# Nanobody mutations at a helix-and-strand surface of UspA

The site on universal stress protein UspA, from Pseudomonadota, posed a problem of mixed chemistry. Small and aliphatic helical residues lay beside a strand and among scattered charges, so a binder had to cover nonpolar surface without leaving polar groups unpaired. All structures and binding changes were computed, and none was checked by experiment.

Target sequence: MFRILIAVDGSELALDAVRHGVALVRRGGLQATLVLGHVQEEASLIELATQGADAVAAASVEAGQHLMASAVAMAEAAGVPYETEIGLGPVAATLVDMVERCGCDALIIGARGLGGLRGTLLGSVSQALVQQSPVPVTVVKHAEPEELPEDDDQDDDVGAQD

Starting nanobody, the initial working design: EVQLVESGGGLVQAGGSLRLSCAASGFTYNYYITYWYRQAPGKEREWVAAITYGGTTIYADSVKGRFTISRDNSKNTVYLQMNSLKPEDTAVYYCNVISIRPSVQPNQYWGQGTQVTVSS

The two are predicted to dock like this:
Amino acid sequence: MFRILIAVDGSELALDAVRHGVALVRRGGLQATLVLGHVQEEASLIELATQGADAVAAASVEAGQHLMASAVAMAEAAGVPYETEIGLGPVAATLVDMVERCGCDALIIGARGLGGLRGTLLGSVSQALVQQSPVPVTVVKHAEPEELPEDDDQDDDVGAQD
Amino acid sequence: EVQLVESGGGLVQAGGSLRLSCAASGFTYNYYITYWYRQAPGKEREWVAAITYGGTTIYADSVKGRFTISRDNSKNTVYLQMNSLKPEDTAVYYCNVISIRPSVQPNQYWGQGTQVTVSS
């Protein structure tokens, strides 16, 4: 089965990447499984790991329930097959390893992540992935409207209802 | 089924060395954090070393500089090289792996343990 890694970091651009992957399956007719991947930064992980295995396990469960919840909800609502992965280490290198380890045929990323500077075309992670990925990369860019979409139906779906 | 089998324990003189192995089946180490824990009689289990998915290693202060954790992905095995062993290192040593995949269930697995005894 065709497998698409989608990088998830909790940002809106990462959710746009998930929407694109869902659209490829549902509207594009692509038979694929989405791999929703997140990388825990190494510094935070090392500190957590010094607290022992139980702390790491608890944080992994909490991250799955909170960080990826919107991405998972999108795949589930669309009836798209998906898996979740969390990796540890340098973000771009770990995502490349996930592509290979999970047998992914393609990678979808947002143009910028949580730490991306406004005004730049690509964040540092996205730039590295375009250069380093062993598979085709789709960079999802969302043109920001002058006003945010009130599109306020989304506001009614605030995650507090989850 | 996930299984972890420790080996390499035994009796060794103080100052000596041992190498423990943790062979895995049912999964690969590539996407887990692996710990070595130990438990001496009457004491709580404590971690001594860990290796992350990316290969970063951490050590408890009591073993830093004496123990080295490493991973061989081709053999699906994690090692603990223990040098300059002391009587207080005497314990049952356990391999433990933690999946970091998002889950509502525990993603933690333990081996059965291997005894290390350091004579003075």

Numbering ran sequentially along each chain rather than by an antibody scheme. All mutations were in the nanobody.

## CDR1 and CDR2 against the helical face

Trial 1 combined p.Asn30Tyr and p.Ile33Thr in CDR1 and was strongly disfavored by the calculation. Asn30 had made no stable contact, whereas Ile33 had rested against target Leu45 and Val56. Polar threonine may have suited that patch poorly, but the variant could not be placed reliably, and neither mutation was isolated.

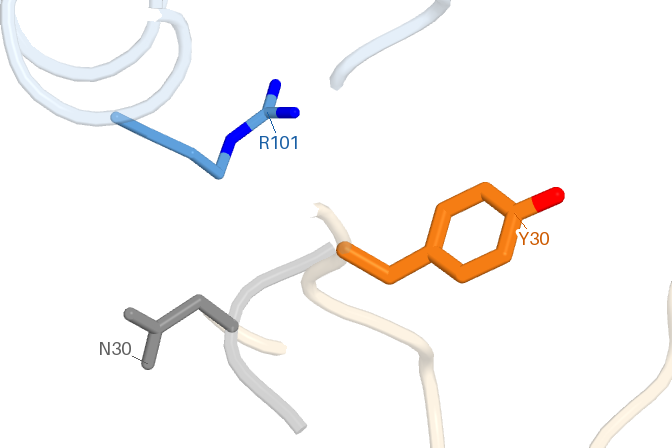
p.Asn30Tyr near target Arg101, overlaid on the earlier pose, with the old side chain gray, the new one orange and target residues blue. The close-ups each come from a single predicted structure, whose polar contacts are dashed; the text goes by what most predictions agree on, which may be fewer bonds.

In trial 2, p.Ile58Leu in CDR2 left predicted binding essentially unchanged and was not kept. Leucine retained target Ala49 and Thr50 but lost Ile46, while binder Thr52 traded contact with target Leu45 for a hydrogen bond to Glu42. Either aliphatic isomer seemed acceptable here.

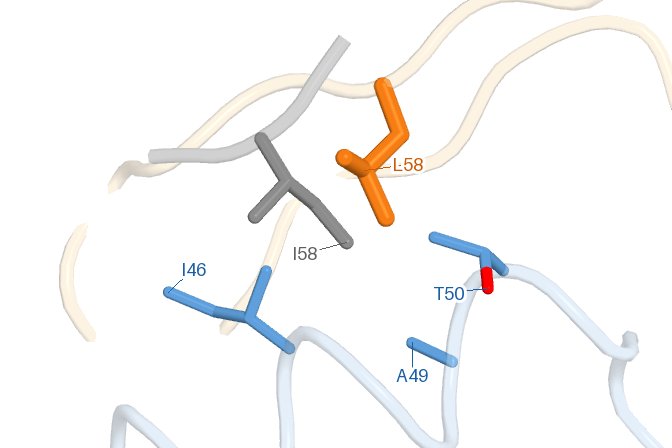
p.Ile58Leu beside target Ile46, Ala49 and Thr50.

The CDR1 mutation p.Tyr35Glu, in trial 3, was predicted to weaken binding. Tyrosine had hydrogen-bonded to the backbone of target Ala49 and Gly52 and lain against Gly52 and Ala53. No dependable pose emerged, but a carboxylate would plausibly replace neither the ring's surface nor its hydrogen-bond donor.

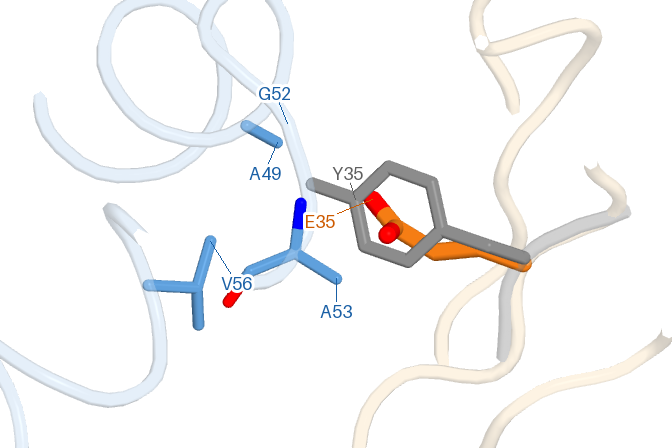
p.Tyr35Glu overlaid on the earlier pose, with target Ala49, Gly52, Ala53 and Val56.

## The loops around the strand and helices

Trial 4 paired p.Tyr29Lys in CDR1 with p.Ile100Val in CDR3 and was favored by the calculation. Position 29 had no stable contact before or after. Ile100 had covered target Gly87 and Leu88, whereas valine only grazed Ile86. Binder Tyr53 lost target Leu88, but binder Tyr32 gained it, along with Leu45 and Val56. The smaller valine may have made room for that ring, although neither mutation was tested alone. Both entered the working design.

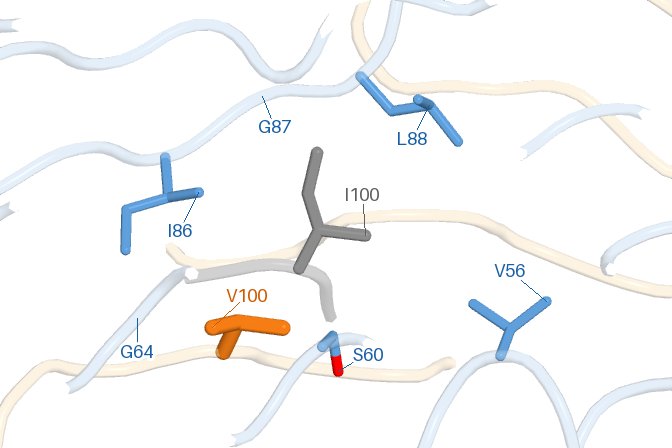
p.Ile100Val among target Val56, Ser60, Ile86, Gly87 and Leu88.

In trial 5, p.Thr56Asn in CDR2 and p.Gln108Val in CDR3 were together predicted to weaken binding. Asparagine preserved the hydrogen bond to target Glu42 and added contact with Ile46. Valine kept target Ala53 but lost glutamine's contact with Ala57 and hydrogen bond to Asp54. Binder Tyr32 also left target Leu45 and Val56, so the missing bond was only one possible cause.

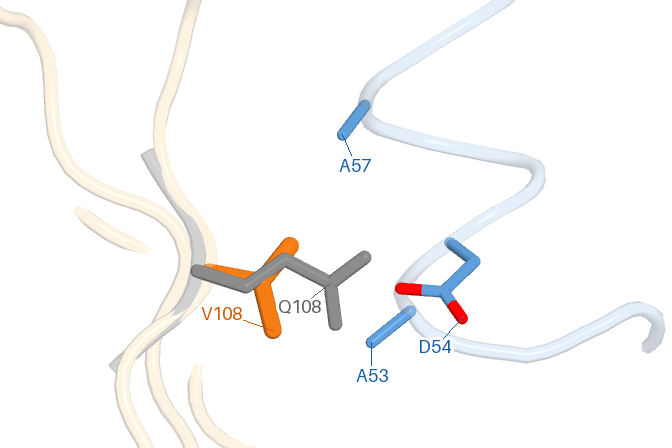
p.Gln108Val with target Ala53, Asp54 and Ala57, the old binder overlaid on the new pose.

Trial 6 introduced p.Tyr53Arg in CDR2 and the reversion p.Val100Ile, with no clear change in predicted binding. Tyr53 had by then no stable contact. Arginine formed a salt bridge with target Asp97 but approached the like charge of target Arg101. Isoleucine settled against target Ile86 and Gly87, while binder Tyr32 lost Leu45 and Val56. Gains and losses may have cancelled, and the working design stood.

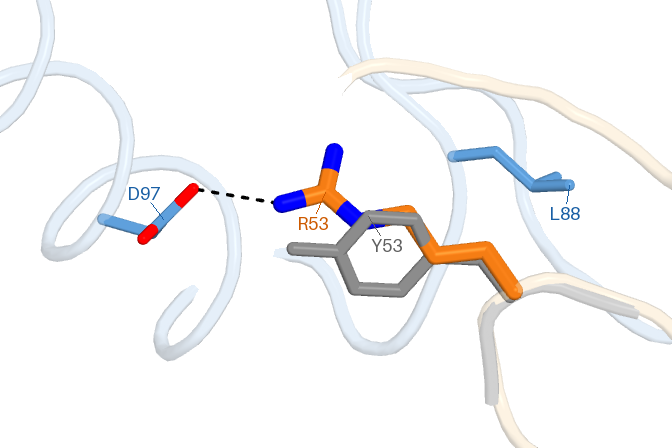
p.Tyr53Arg with target Leu88 and Asp97, the old binder overlaid on the new pose.

The calculation disfavored trial 7, which made p.Pro106Val and p.Gln108Arg in CDR3. Valine reached target Ala57, where proline had lacked a steady partner. Arginine, however, lost all of glutamine's contacts and formed no lasting salt bridge with target Asp54, and binder Tyr32 lost Leu45. A nearby opposite charge was apparently not enough to hold the longer side chain.

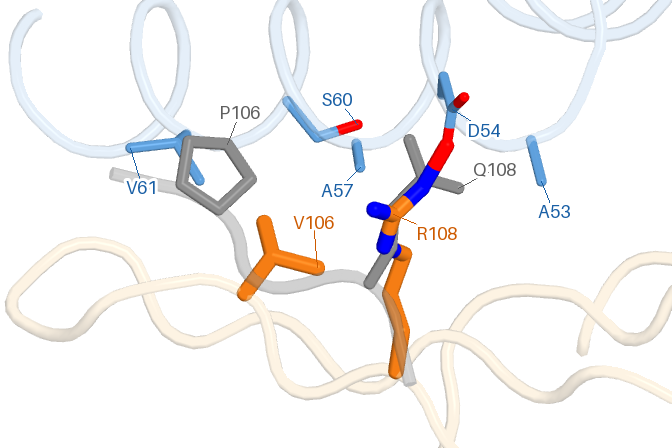
p.Pro106Val and p.Gln108Arg near target Ala53, Asp54, Ala57, Ser60 and Val61.

For p.Val100Gly with p.Gln108His, in trial 8, predicted binding fell sharply. The variant had no reliable pose. Glycine may have loosened CDR3 and given up valine's light contact with target Ile86, while histidine may have failed to reproduce the bond to Asp54.

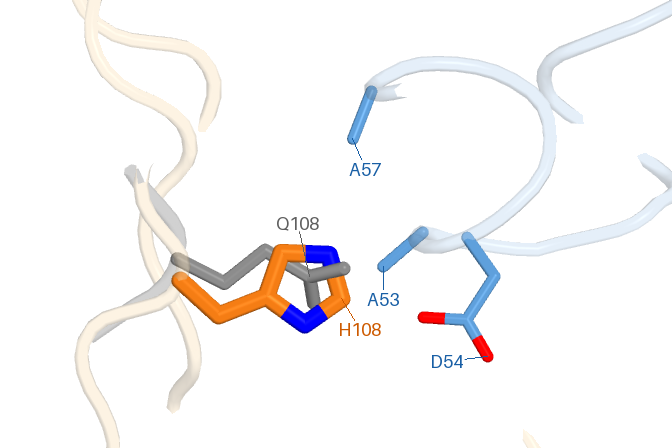
p.Gln108His overlaid on the earlier pose, beside target Ala53, Asp54 and Ala57.

Trial 9, p.Thr56Arg with p.Ile58Leu, was predicted to weaken binding. Arginine touched target Ile46 but lost threonine's hydrogen bond to Glu42, while leucine matched isoleucine's contacts with Ile46 and Ala49. Binder Tyr32 lost target Leu45, Val56 and Leu88. Since p.Ile58Leu had been neutral in the starting design, arginine was the likelier cause.

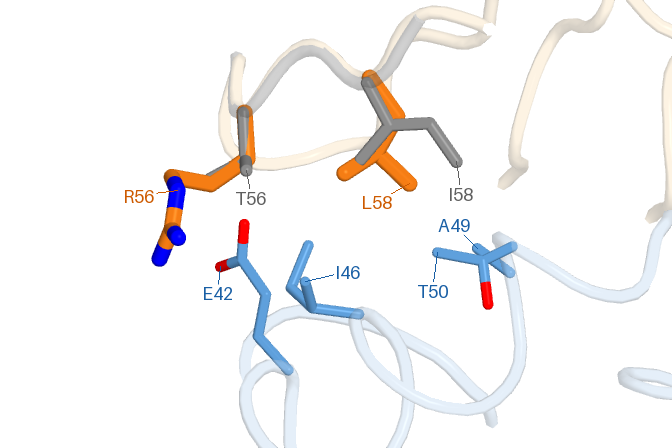
p.Thr56Arg and p.Ile58Leu with target Glu42, Ile46, Ala49 and Thr50, the old binder overlaid on the new pose.

## CDR1 at the strand edge

In trial 10, p.Tyr31Leu was predicted to strengthen binding greatly, and it joined the working design. Tyr31 had no stable contact at this stage, and leucine merely brushed target Arg101. The main change was next door, where binder Asn30 gained contact with target Glu85, a hydrogen bond to it through its own backbone, and another to the backbone of Ile86. Binder Tyr32 lost target Leu45, and binder Gln108 lost Ala57. Removing the bulky ring probably let CDR1 settle along the strand.

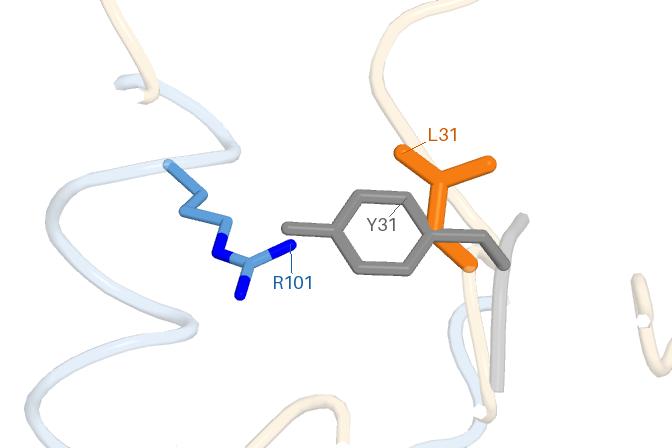
p.Tyr31Leu beside target Arg101.

## Loop positions across the interface

Trial 11 combined p.Ile58His and p.Val100Ile and was heavily disfavored by the calculation. Ile58 had lain against target Ala49 and Thr50, and Val100 now fitted against Ser60 and Ile86. Histidine may have been too polar, or isoleucine too large in this setting, but without a trustworthy pose the cause stayed open.

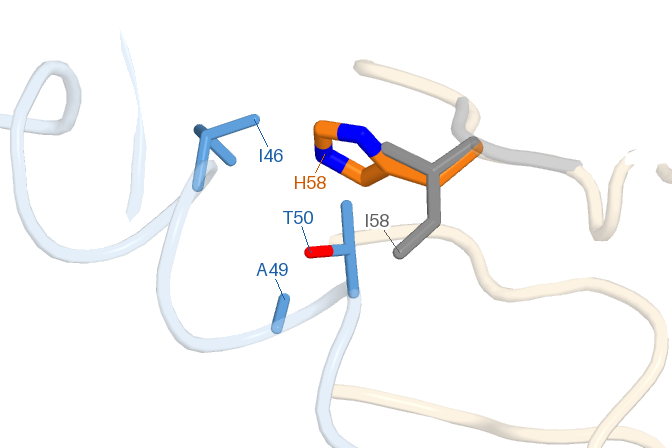
p.Ile58His overlaid on the earlier pose, with target Ile46, Ala49 and Thr50.

Much weaker binding was predicted in trial 12, for p.Thr28Glu in CDR1 with p.Ser103Thr in CDR3. Position 28 went from no stable contact to grazing target Arg101, and position 103 moved its slight contact from target Gln65 to Thr84. The pose shifted. Binder Lys29 lost the salt bridge it had by then formed with target Glu83, and binder Asn30 lost its backbone bond to Glu85. New hydrogen bonds to target Glu42 and Ala57 apparently did not compensate.

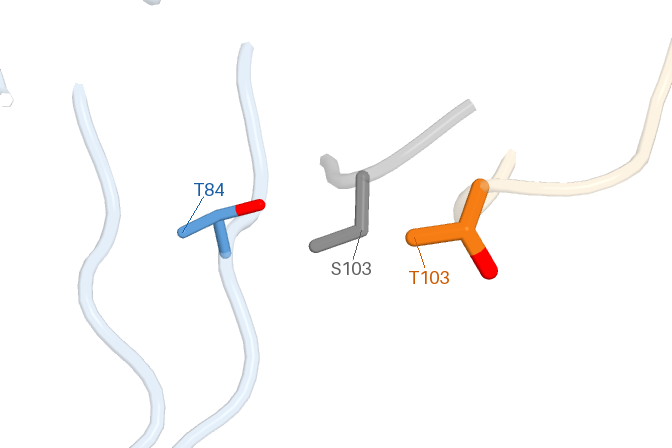
p.Ser103Thr near target Thr84, the old binder overlaid on the new pose.

The pair p.Asn30Ser and p.Ile98Ser, in trial 13, was strongly disfavored by the calculation. Asn30 had hydrogen-bonded along target Thr84, Glu85 and Ile86, and Ile98 in CDR3 had covered target Ala53, Val56 and Ala57. Serine was plausibly too short for the first role and too polar for the second, although the variant could not be positioned with confidence.

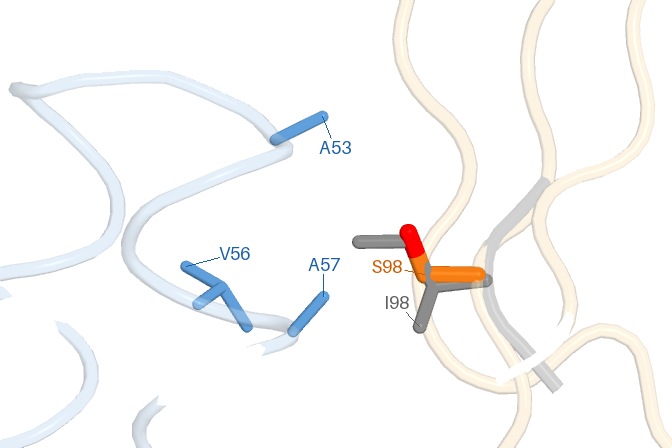
p.Ile98Ser overlaid on the earlier pose, facing target Ala53, Val56 and Ala57.

In trial 14, p.Tyr32Arg with the CDR2 mutation p.Gly54Ser was predicted to weaken binding severely. Tyr32 had nestled among target Gln40, Val56, Ser60, Ile86, Gly87 and Leu88, whereas arginine found no steady partner. Gly54 had made a backbone-to-backbone hydrogen bond with target Leu88, and serine bonded to Glu42 instead. The binder shifted, losing the Lys29 salt bridge and the Asn30 backbone bond. Either mutation could have displaced it.

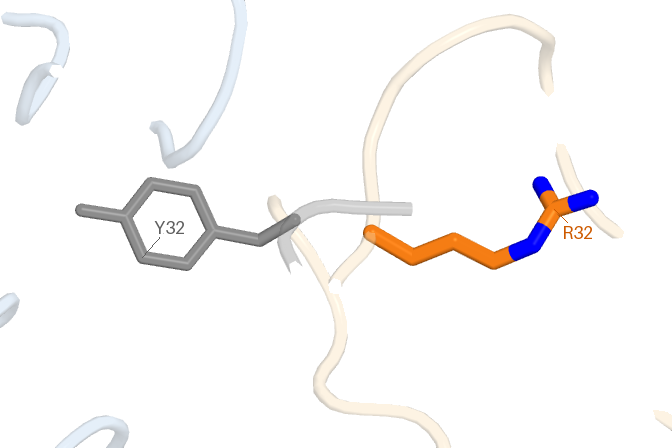
p.Tyr32Arg, with the old binder overlaid on the new pose and no target residue close enough to draw.

Trial 15 tested p.Arg101Leu in CDR3, which the calculation disfavored by a wide margin. The binder's arginine had only skimmed target Ile86, and leucine skimmed the target's own Arg101. The pose moved, again breaking the Lys29 salt bridge and the Asn30 backbone bond. The arginine's sparse contacts did not explain so large an effect.

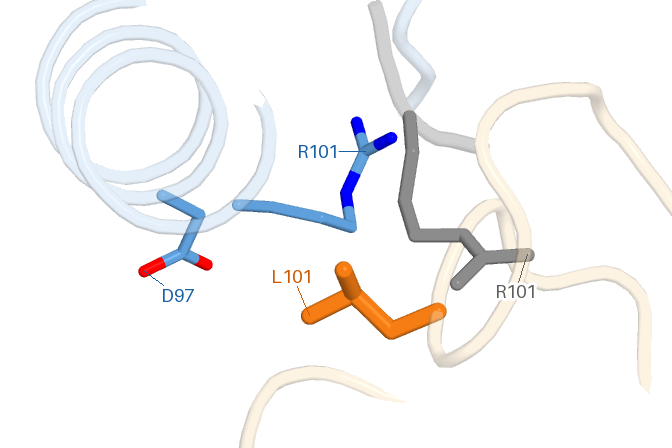
p.Arg101Leu with target Asp97 and Arg101, the old binder overlaid on the new pose.

With p.Tyr32Ile, in trial 16, predicted binding weakened greatly. Isoleucine kept target Ile86, Gly87 and Leu88 but lost Gln40, Val56 and Ser60. Hydrogen bonds from binder Asn30, Thr52 and Tyr53 to the strand also disappeared. Together with the arginine variant, this suggested that the position needed a broad ring spanning helix and strand.

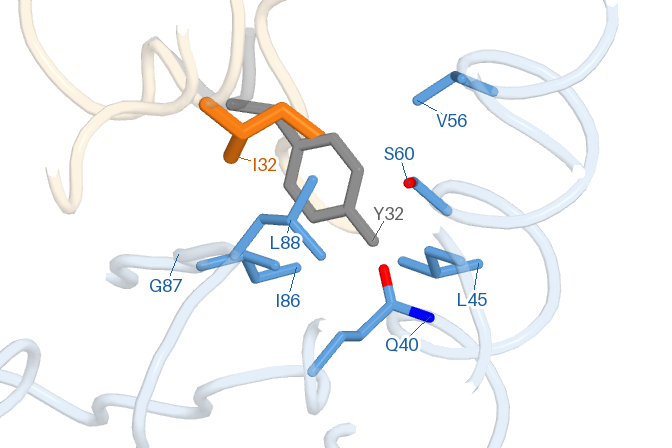
p.Tyr32Ile among target Gln40, Leu45, Val56, Ser60, Ile86, Gly87 and Leu88.

## The assembled interface

The best design was that of trial 10, carrying p.Tyr29Lys, p.Tyr31Leu and p.Ile100Val. It was predicted to bind much more strongly than the start, and its interface was modelled with moderate confidence.

Final sequence: EVQLVESGGGLVQAGGSLRLSCAASGFTKNLYITYWYRQAPGKEREWVAAITYGGTTIYADSVKGRFTISRDNSKNTVYLQMNSLKPEDTAVYYCNVISVRPSVQPNQYWGQGTQVTVSS

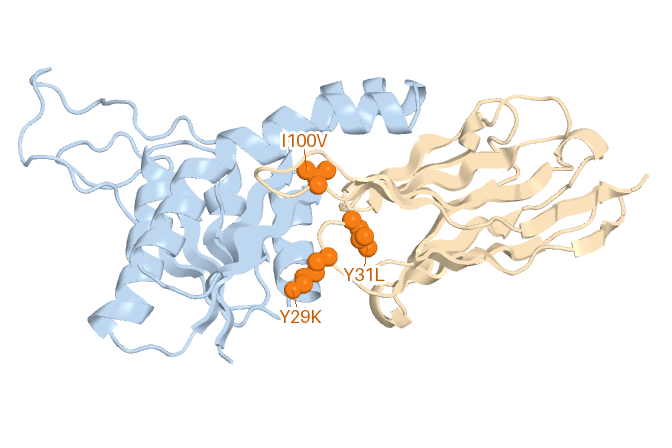
The final complex, with the target pale blue, the binder pale orange and the side chains that differed from the start as orange spheres.

The predictions favored a binder that held both strand and helices. At the strand, they favored aromatic Tyr32, Asn30 bonding to the target backbone, and leucine rather than tyrosine at position 31. Binder Lys29 paired with target Glu83, compact Val100 met Ile86, and Gly54 bonded to Leu88, although these positions were not tested singly.

On the helices, the favored pattern was Tyr35 donating to the target backbone, aliphatic residues at binder positions 58 and 98, a short polar residue at 56 for target Glu42, and Gln108 for target Asp54. Framework Tyr37 and Trp47 added untested backbone bonds. The calculations argued against polar or charged replacements at nonpolar contacts, arginine in place of existing hydrogen-bond partners, and leucine in place of binder Arg101, whose few contacts understated its predicted importance.